# Reshaping a minibinder against PhnH

The starting design is a 67-residue minibinder aimed at PhnH, a phosphonate C-P lyase system protein from Macrococcus.

Target: MYVHEMTRMFRQVMDAMSKPGVINETDGISHRTSYSDAMYLLLQTLLDNEVSFHLLNGSQSDVDEINLLLNSKVSDIASADYIVMKQHELVDVRRLSDSKKGTYIDPEISATWIIEVESFTAGENYLLKGPGIKGDKVVVIPGVYELLNIRNQLCASFPLGVDLIFVTDKEVMCIPRTTVVKEVN

Starting design: MKFGFKNKEMFKRAIDIVSDEDLEDVVEAFKKYFKNASKAFDDENSDEAYEESAKFLRELVEERKKR

A model of the two together, with the target as the first chain:
């Protein structure tokens, strides 16, 4: 049990949600999984038996790894509290349009996307604007153009939407539903 | 009217697992998030959204203290 590391991860995620686009370094942990330190710590922090997850385009062995280690409920994409995406599984993201996005009465009953990416130093540029951003901010994220277009569709009618946590092997960065996101060249 | 980051289970899990030593700091981080996120609403709805979220957080903390 990594109680102190999990506590810091909660604070790092909340800070990143409050300051969209800010990149926070995560703790290293000792573990025996196919996931990076940051990804596993994040999953251990957020997943338990009270929530459900869907591993997008994942193998059954990858699903079983999360289920056995973290005791979280497996569900289809339309019912999942968390949609987990490993970097190599980002090639077909069209099913993300089926994500829970809440209702006007219960907007918090919505999916959170956990998205593994290679780095925040290479890839396409996106302009972020909204709460927690002074003026605007440019972030760099590889391989997520279609994913962010689908996110923008899901988030079009506030307070409905989904919230995004991007993770590398050592870093987290967030884009909540309240952030205006557009590609820049 | 609620904020969008996560269903209530994430906040419940955080309050359940953090140490007594860290509880106040975690609570302040959540309040800061709610305050910033409430700015997505107009002024009247912003205050209501914040107060609703702050009440939810206070209830979680009080529930923890009974353990």
């Amino acid at each position: 049990m990594y109680v102190h590391e999990m506590t810091r991860m909660f604070r790092q995620v909340m800070d990143a949600m409050s300051k969209p686009g800010v990149i926070n370094e995560t703790d290293g942990i000792s573990h025996r999984t196919s996931y990076s330190d940051a990804m596993y710590l994040l999953l251990q922090t957020l997943l338990d038996n009270e929530v459900s997850f869907h591993l997008l385009n994942g193998s059954q062995s990858d699903v079983d790894e999360i289920n056995l280690l973290l005791n979280s409920k497996v569900s289809d994409i339309a019912s999942a509290d968390y949609i987990v995406m490993k970097q190599h599984e980002l090639v077909d993201v069209r099913r993300l349009s089926d994500s829970k996005k809440g209702t006007y009465i219960d907007p918090e009953i919505s999916a959170t996307w956990i998205i593994e990416v290679e780095s925040f130093t290479a890839g396409e540029n996106y302009l972020l604007k909204g709460p927690g951003i002074k003026g605007d901010k440019v972030v760099v994220i590889p391989g997520v153009y279609e994913l962010l277009n689908i996110r923008n569709q899901l988030c079009a009618s506030f307070p409905l939407g989904v919230d995004l946590i991007f993770v590398t092997d050592k870093e987290v960065m967030c884009i909540p539903r309240t952030t205006v996101v557009k590609e820049v060249n | 009217m609620k904020f969008g980051f996560k269903n209530k289970e994430m906040f419940k899990r955080a309050i359940d697992i953090v140490s007594d030593e860290d509880l106040e700091d975690v609570v302040e981080a959540f309040k800061k998030y709610f305050k910033n996120a409430s700015k997505a609403f107009d002024d009247e709805n912003s205050d209501e959204a914040y107060e609703e979220s702050a009440k939810f957080l206070r209830e979680l903390v009080e529930e923890r203290k009974k353990r």

The binder lays two helices across a nonpolar patch made of the target's F10, M14, M17 and L46. Its opening loop runs past the target's P107, D163 and R177, while the end of its second helix reaches F158. Every structure and binding effect here is a computer prediction, with nothing measured. Each candidate makes replacements in the template, the best design so far, and is compared with it.

## R13->W and A14->M

In the binder's first helix, R13 forms a salt bridge with the target's D48, hydrogen bonds to the backbone of Q44 and T45, and lies against F10 and L46. Binder A14 also touches F10. Relative to the template, R13->W with A14->M is predicted to disfavor complex formation.

The candidate cannot be placed reliably. Tryptophan gives up the charge and methionine may crowd F10, so either could be responsible.

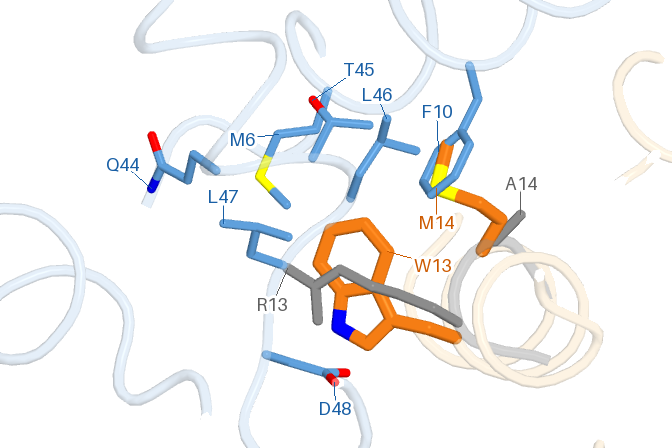
R13->W and A14->M, overlaid on the template's pose near target F10, L46 and D48, with old side chains gray, new ones orange and target residues blue. Dashes in these pictures mark polar contacts in a single prediction; the text follows the consensus of the predictions, so the two can differ.

## K6->E

Binder K6, in the opening loop, rests against the target's Y82. With K6->E, predicted affinity falls.

The binding pose becomes uncertain. Target D81, E108 and D163 lie nearby, so a negative charge here may be repelled.

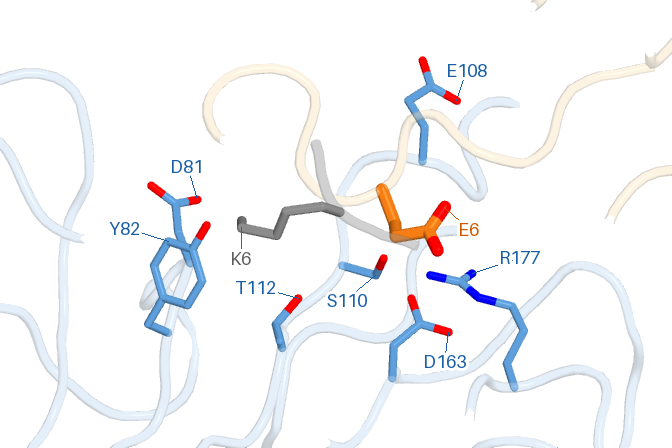
K6->E beside target D81, Y82, E108 and D163.

## D25->P and F41->N

Binder D25, in the second helix, pairs with the target's R11, and F41, just past that helix, meets F158. The computed call for D25->P with F41->N is much weaker binding.

No dependable pose emerges. Proline may disturb the helix as well as removing a salt bridge, while asparagine is a poor partner for an aromatic ring. The two effects cannot be separated.

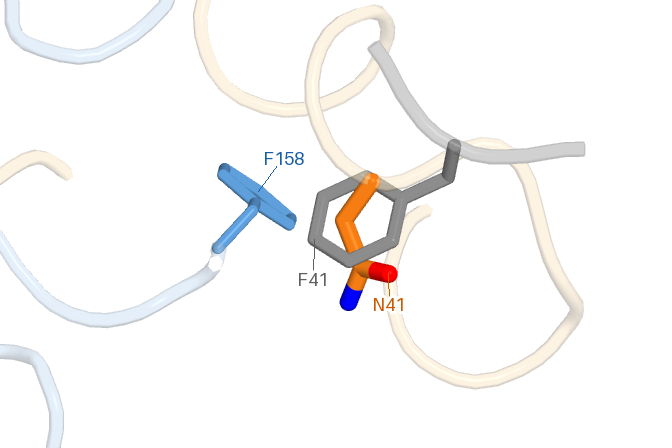
F41->N beside target F158.

## F11->L and R13->I

Binder F11 leans on the target's M14, along the same helix from which R13 reaches D48. Together, F11->L and R13->I are predicted to strongly disfavor the complex.

Where this candidate sits is unclear. Leucine offers less surface than phenylalanine, and isoleucine can make none of arginine's polar bonds; either loss could matter.

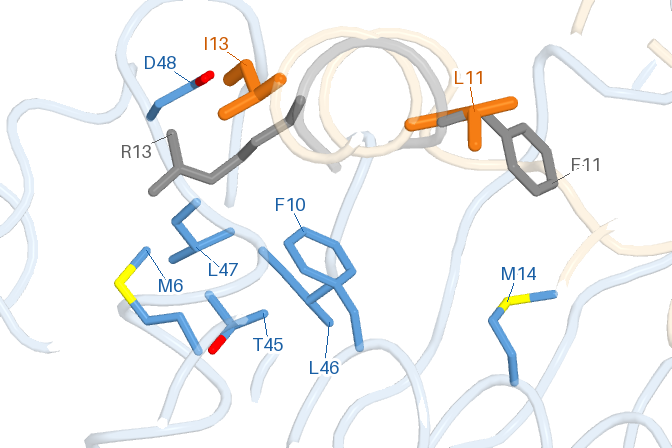
F11->L and R13->I, overlaid on the template's pose near target F10, M14 and D48.

## K8->T

Binder K8, early in the first helix, touches the target's E108. After K8->T, modelled affinity holds about steady.

Threonine still touches E108, which suggests that this contact needs neither lysine's length nor its charge. The template keeps K8.

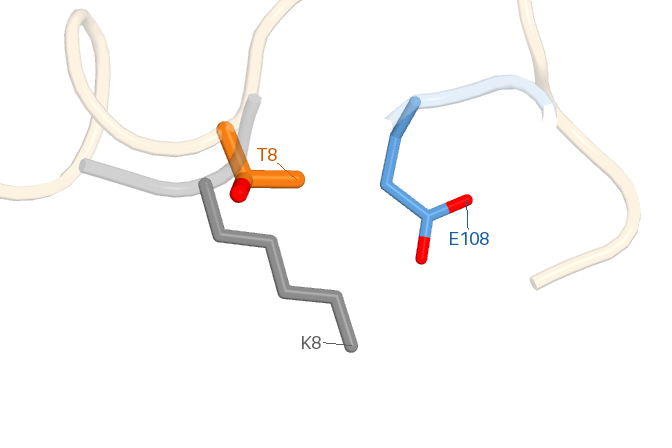
K8->T beside target E108.

## R13->Q

This candidate changes only binder R13, the partner of target D48 and the Q44 and T45 backbone. Binding with R13->Q is computed to be far weaker than the template's.

The pose is no longer well defined. Glutamine can donate hydrogen bonds, but it is shorter and neutral, so polarity alone appears insufficient.

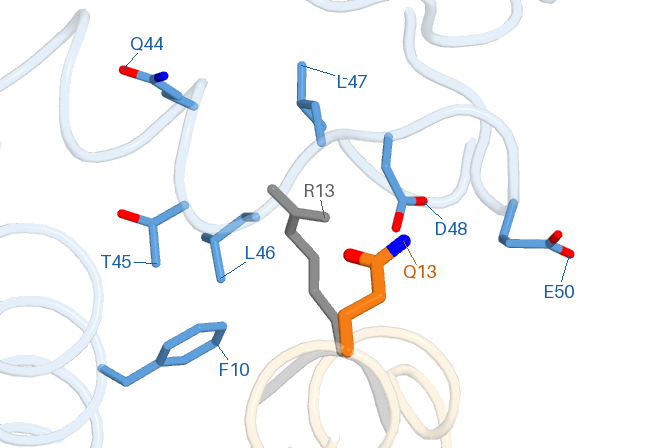
R13->Q, overlaid on the template's pose near target Q44, T45 and D48.

## R13->F

Besides its polar bonds, binder R13 has contact with the target's nonpolar F10 and L46. R13->F is expected to disfavor complex formation heavily.

No trustworthy placement results. A ring might suit those nonpolar neighbors, but cannot engage D48 or backbone carbonyls as arginine does. All the replacements tried here remove a long, positive hydrogen-bond donor, which is probably what the site needs.

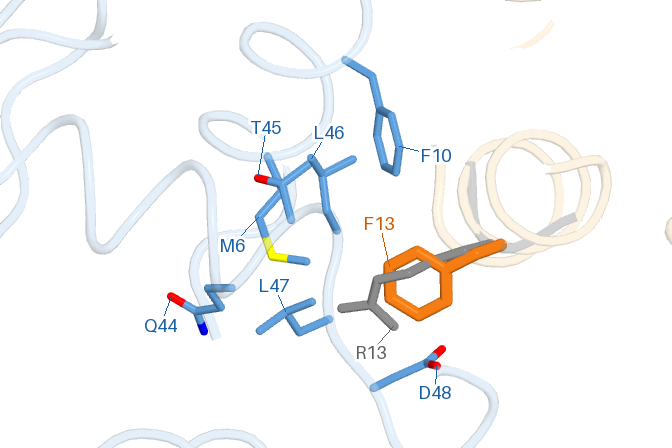
R13->F, overlaid on the template's pose near target F10, L46 and D48.

## F5->P

Binder F5 touches the target's M17 and D163, and its backbone hydrogen bonds to D163. F5->P lowers predicted affinity.

The candidate has no clear docking position. Proline removes both the aromatic ring and the backbone NH, and restricts the loop, any of which could loosen its hold.

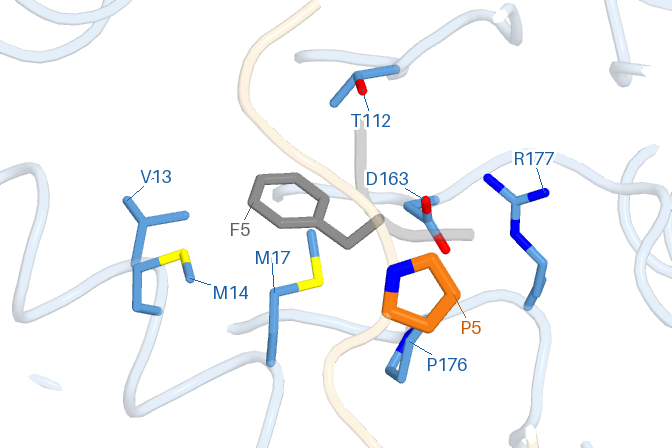
F5->P among target M17, D163 and R177.

## K8->N and F11->Y

Binder K8 meets the target's E108, and F11 meets M14. For K8->N with F11->Y, the prediction is greatly weakened binding.

The pose is again unreliable. Since position 8 tolerates threonine, suspicion falls on tyrosine's hydroxyl near nonpolar M14, although asparagine, a poor helix former, may contribute.

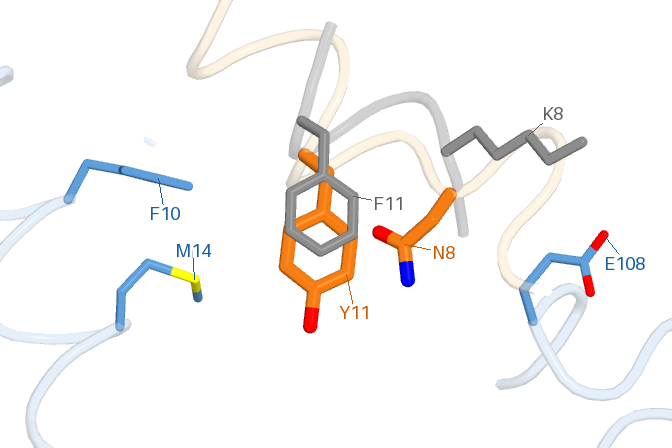
K8->N and F11->Y near target F10, M14 and E108.

## F30->I

Binder F30, in the second helix, sits against the target's M14. Relative to the template, F30->I is predicted to strongly favor complex formation.

I30 contacts target F10 instead. Binder V26 also gains F10, while R13 and I17 lose their contact with it. The smaller, branched side chain may let the helices settle more comfortably around that ring. This candidate becomes the template.

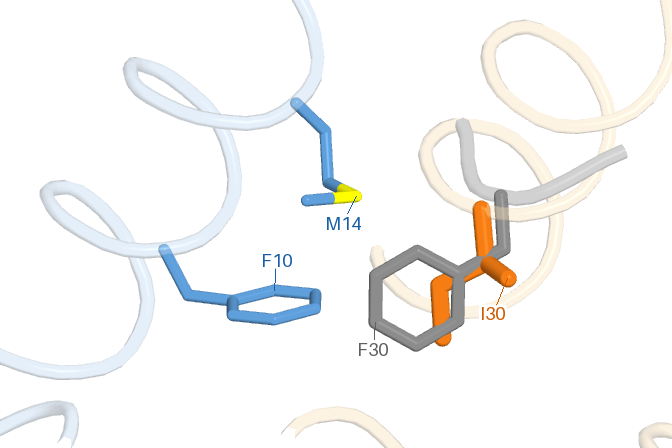
F30->I beside target F10 and M14.

## M1->Y and A29->M

Binder M1 only grazes the target's P107 and E108, whereas A29 sits against R11 and M14. With M1->Y and A29->M, computed affinity drops sharply.

Y1 brushes target I105, and M29 keeps alanine's partners. Binder V26 loses R11 and N36 loses S18, although D22 gains a salt bridge to R11. Methionine may be wedging the helix away, but the tyrosine cannot be ruled out.

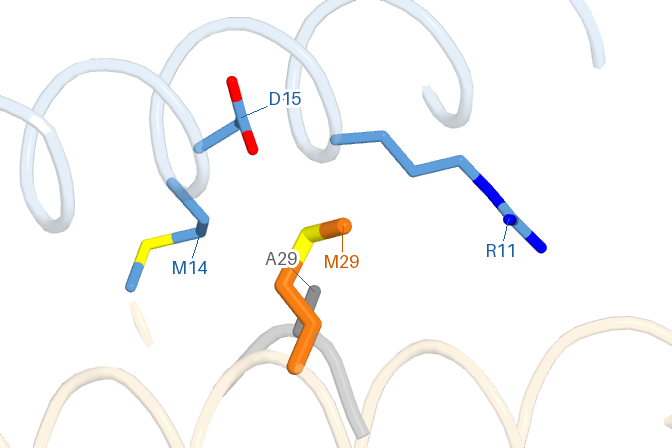
A29->M near target R11, M14 and D15.

## F11->Y

In the current template, binder F11 touches both F10 and M14 on the target. For F11->Y alone, the modelled call is weaker binding.

Y11 keeps M14 but loses F10. The added hydroxyl probably fits poorly in this nonpolar setting, consistent with the earlier paired replacement.

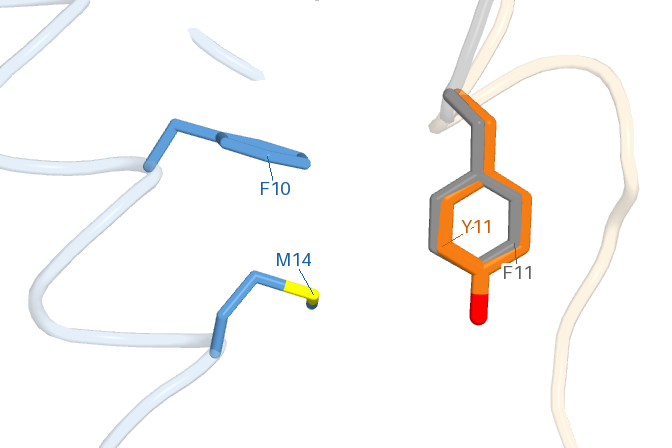
F11->Y beside target F10 and M14.

## Y33->W

Binder Y33 covers the target's M14 and M17, and its backbone hydrogen bonds to S18. Y33->W is predicted to work strongly against the complex.

W33 retains both methionines, but the hydrogen bond disappears. The larger ring may shift the helix enough to break it.

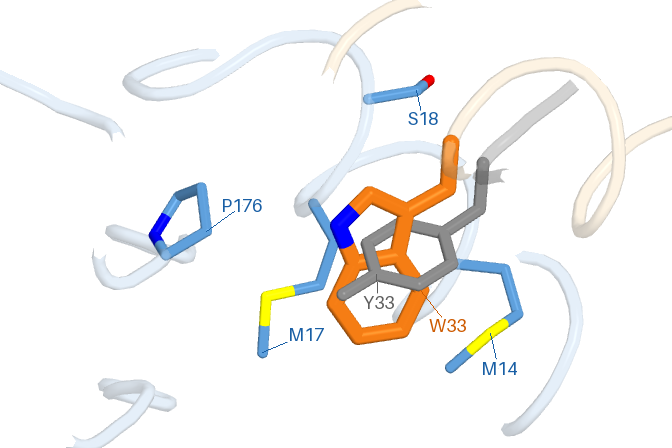
Y33->W among target M14, M17 and S18.

## V26->I and A37->M

Binder V26 contacts the target's F10 and R11, while A37 hardly reaches T178. V26->I with A37->M brings a large fall in expected affinity.

Both side chains find more to touch: I26 adds target T7, and M37 lies on P176 and T178. However, binder D25 loses R11 and A29 loses M14. Extra bulk at either site may displace the second helix.

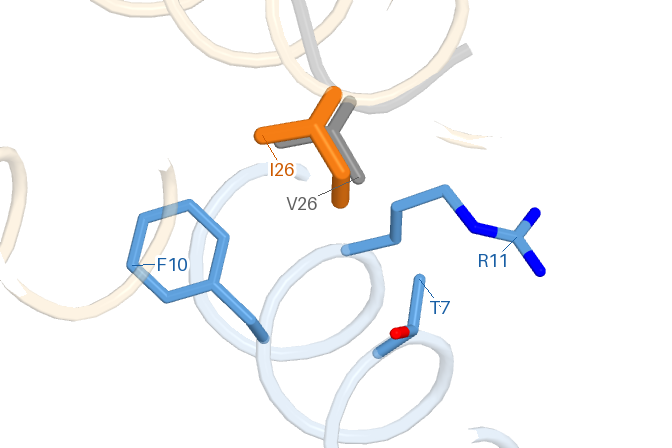
V26->I near target T7, F10 and R11.

## G4->P and N36->V

The backbone of binder G4 hydrogen bonds to the target's R177. Binder N36 touches S18 and hydrogen bonds to its backbone. The computed call for G4->P with N36->V is improved binding.

Both hydrogen bonds go. P4 lightly touches target P107, P159 and R177, and V36 rests on S18 and P131. Binder K2 gains a salt bridge to D106, and I30 now reaches M14 too. Proline may steady the loop and valine may suit the P131 surface, but neither can be credited alone. Both carry forward into the template.

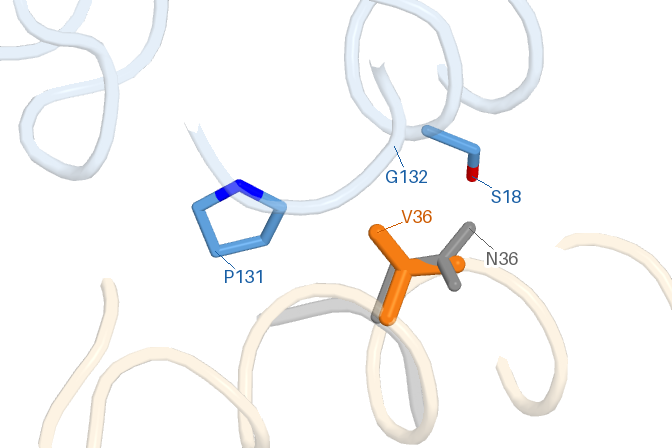
N36->V near target S18, P131 and G132.

## F3->Q and K32->M

Binder F3 skims the target's P107 and E108, and K32 skims S18. F3->Q with K32->M leaves predicted complex formation essentially unaffected.

Q3 and M32 remain marginal, just reaching E108 and S18 respectively, which probably explains the tolerance. The template stays as it is.

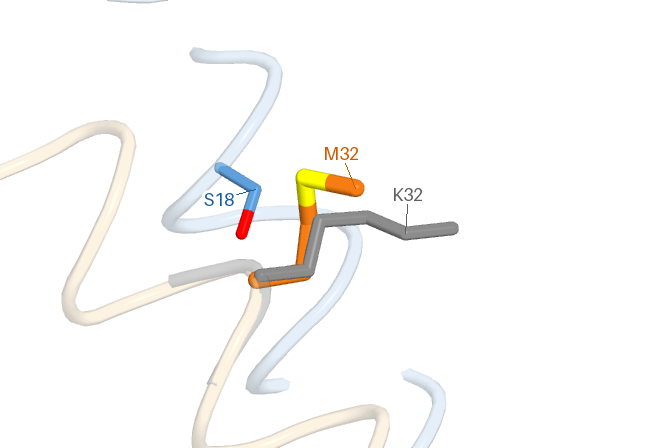
K32->M beside target S18.

## D25->N and K32->R

Binder D25 now lies against the target's R11 without a salt bridge, and K32 is at the fringe by S18. With D25->N and K32->R, modelled affinity stays about level.

N25 keeps the R11 contact and R32 remains peripheral. The charge at position 25 seems dispensable in this arrangement. Neither replacement is adopted.

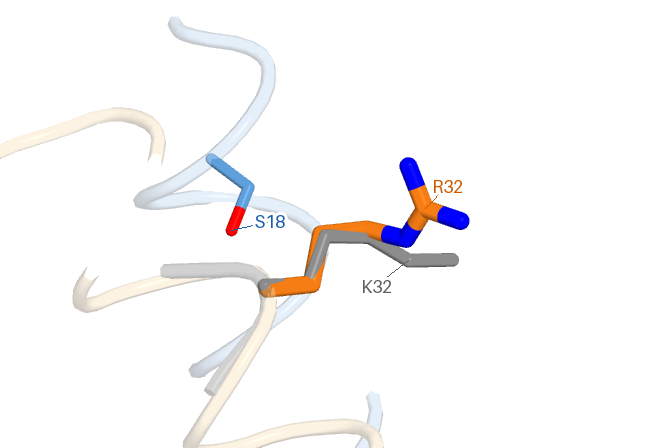
K32->R beside target S18.

## The resulting design

The best design carries G4->P, F30->I and N36->V. It has a confidently modelled interface and is predicted to bind far better than the start.

Final design: MKFPFKNKEMFKRAIDIVSDEDLEDVVEAIKKYFKVASKAFDDENSDEAYEESAKFLRELVEERKKR

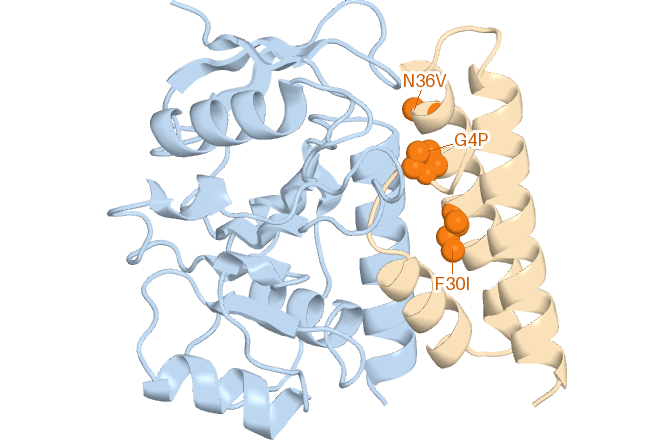
The final complex, with the target pale blue, the binder pale orange and side chains that differ from the start as orange spheres.

## What PhnH wants from a binder

The predictions favor a closely fitted nonpolar surface over the target's F10, M14 and M17, supplied by binder M10, F11, A14, V26, A29, I30 and Y33. Isoleucine is preferred to phenylalanine at 30, phenylalanine to tyrosine at 11, and tyrosine to tryptophan at 33. Beside that patch, they strongly favor arginine at binder position 13, engaging target D48 and the Q44 and T45 backbone.

At the edges, they favor binder P4 and V36 as a pair, and keeping F5 and K6 in the opening loop. Binder positions 3, 8 and 32 look more forgiving, as does asparagine at 25. The computed outcomes argue against a negative charge at 6, proline at 5, and added bulk along the second helix's contact face, even when a larger side chain touches more of the target.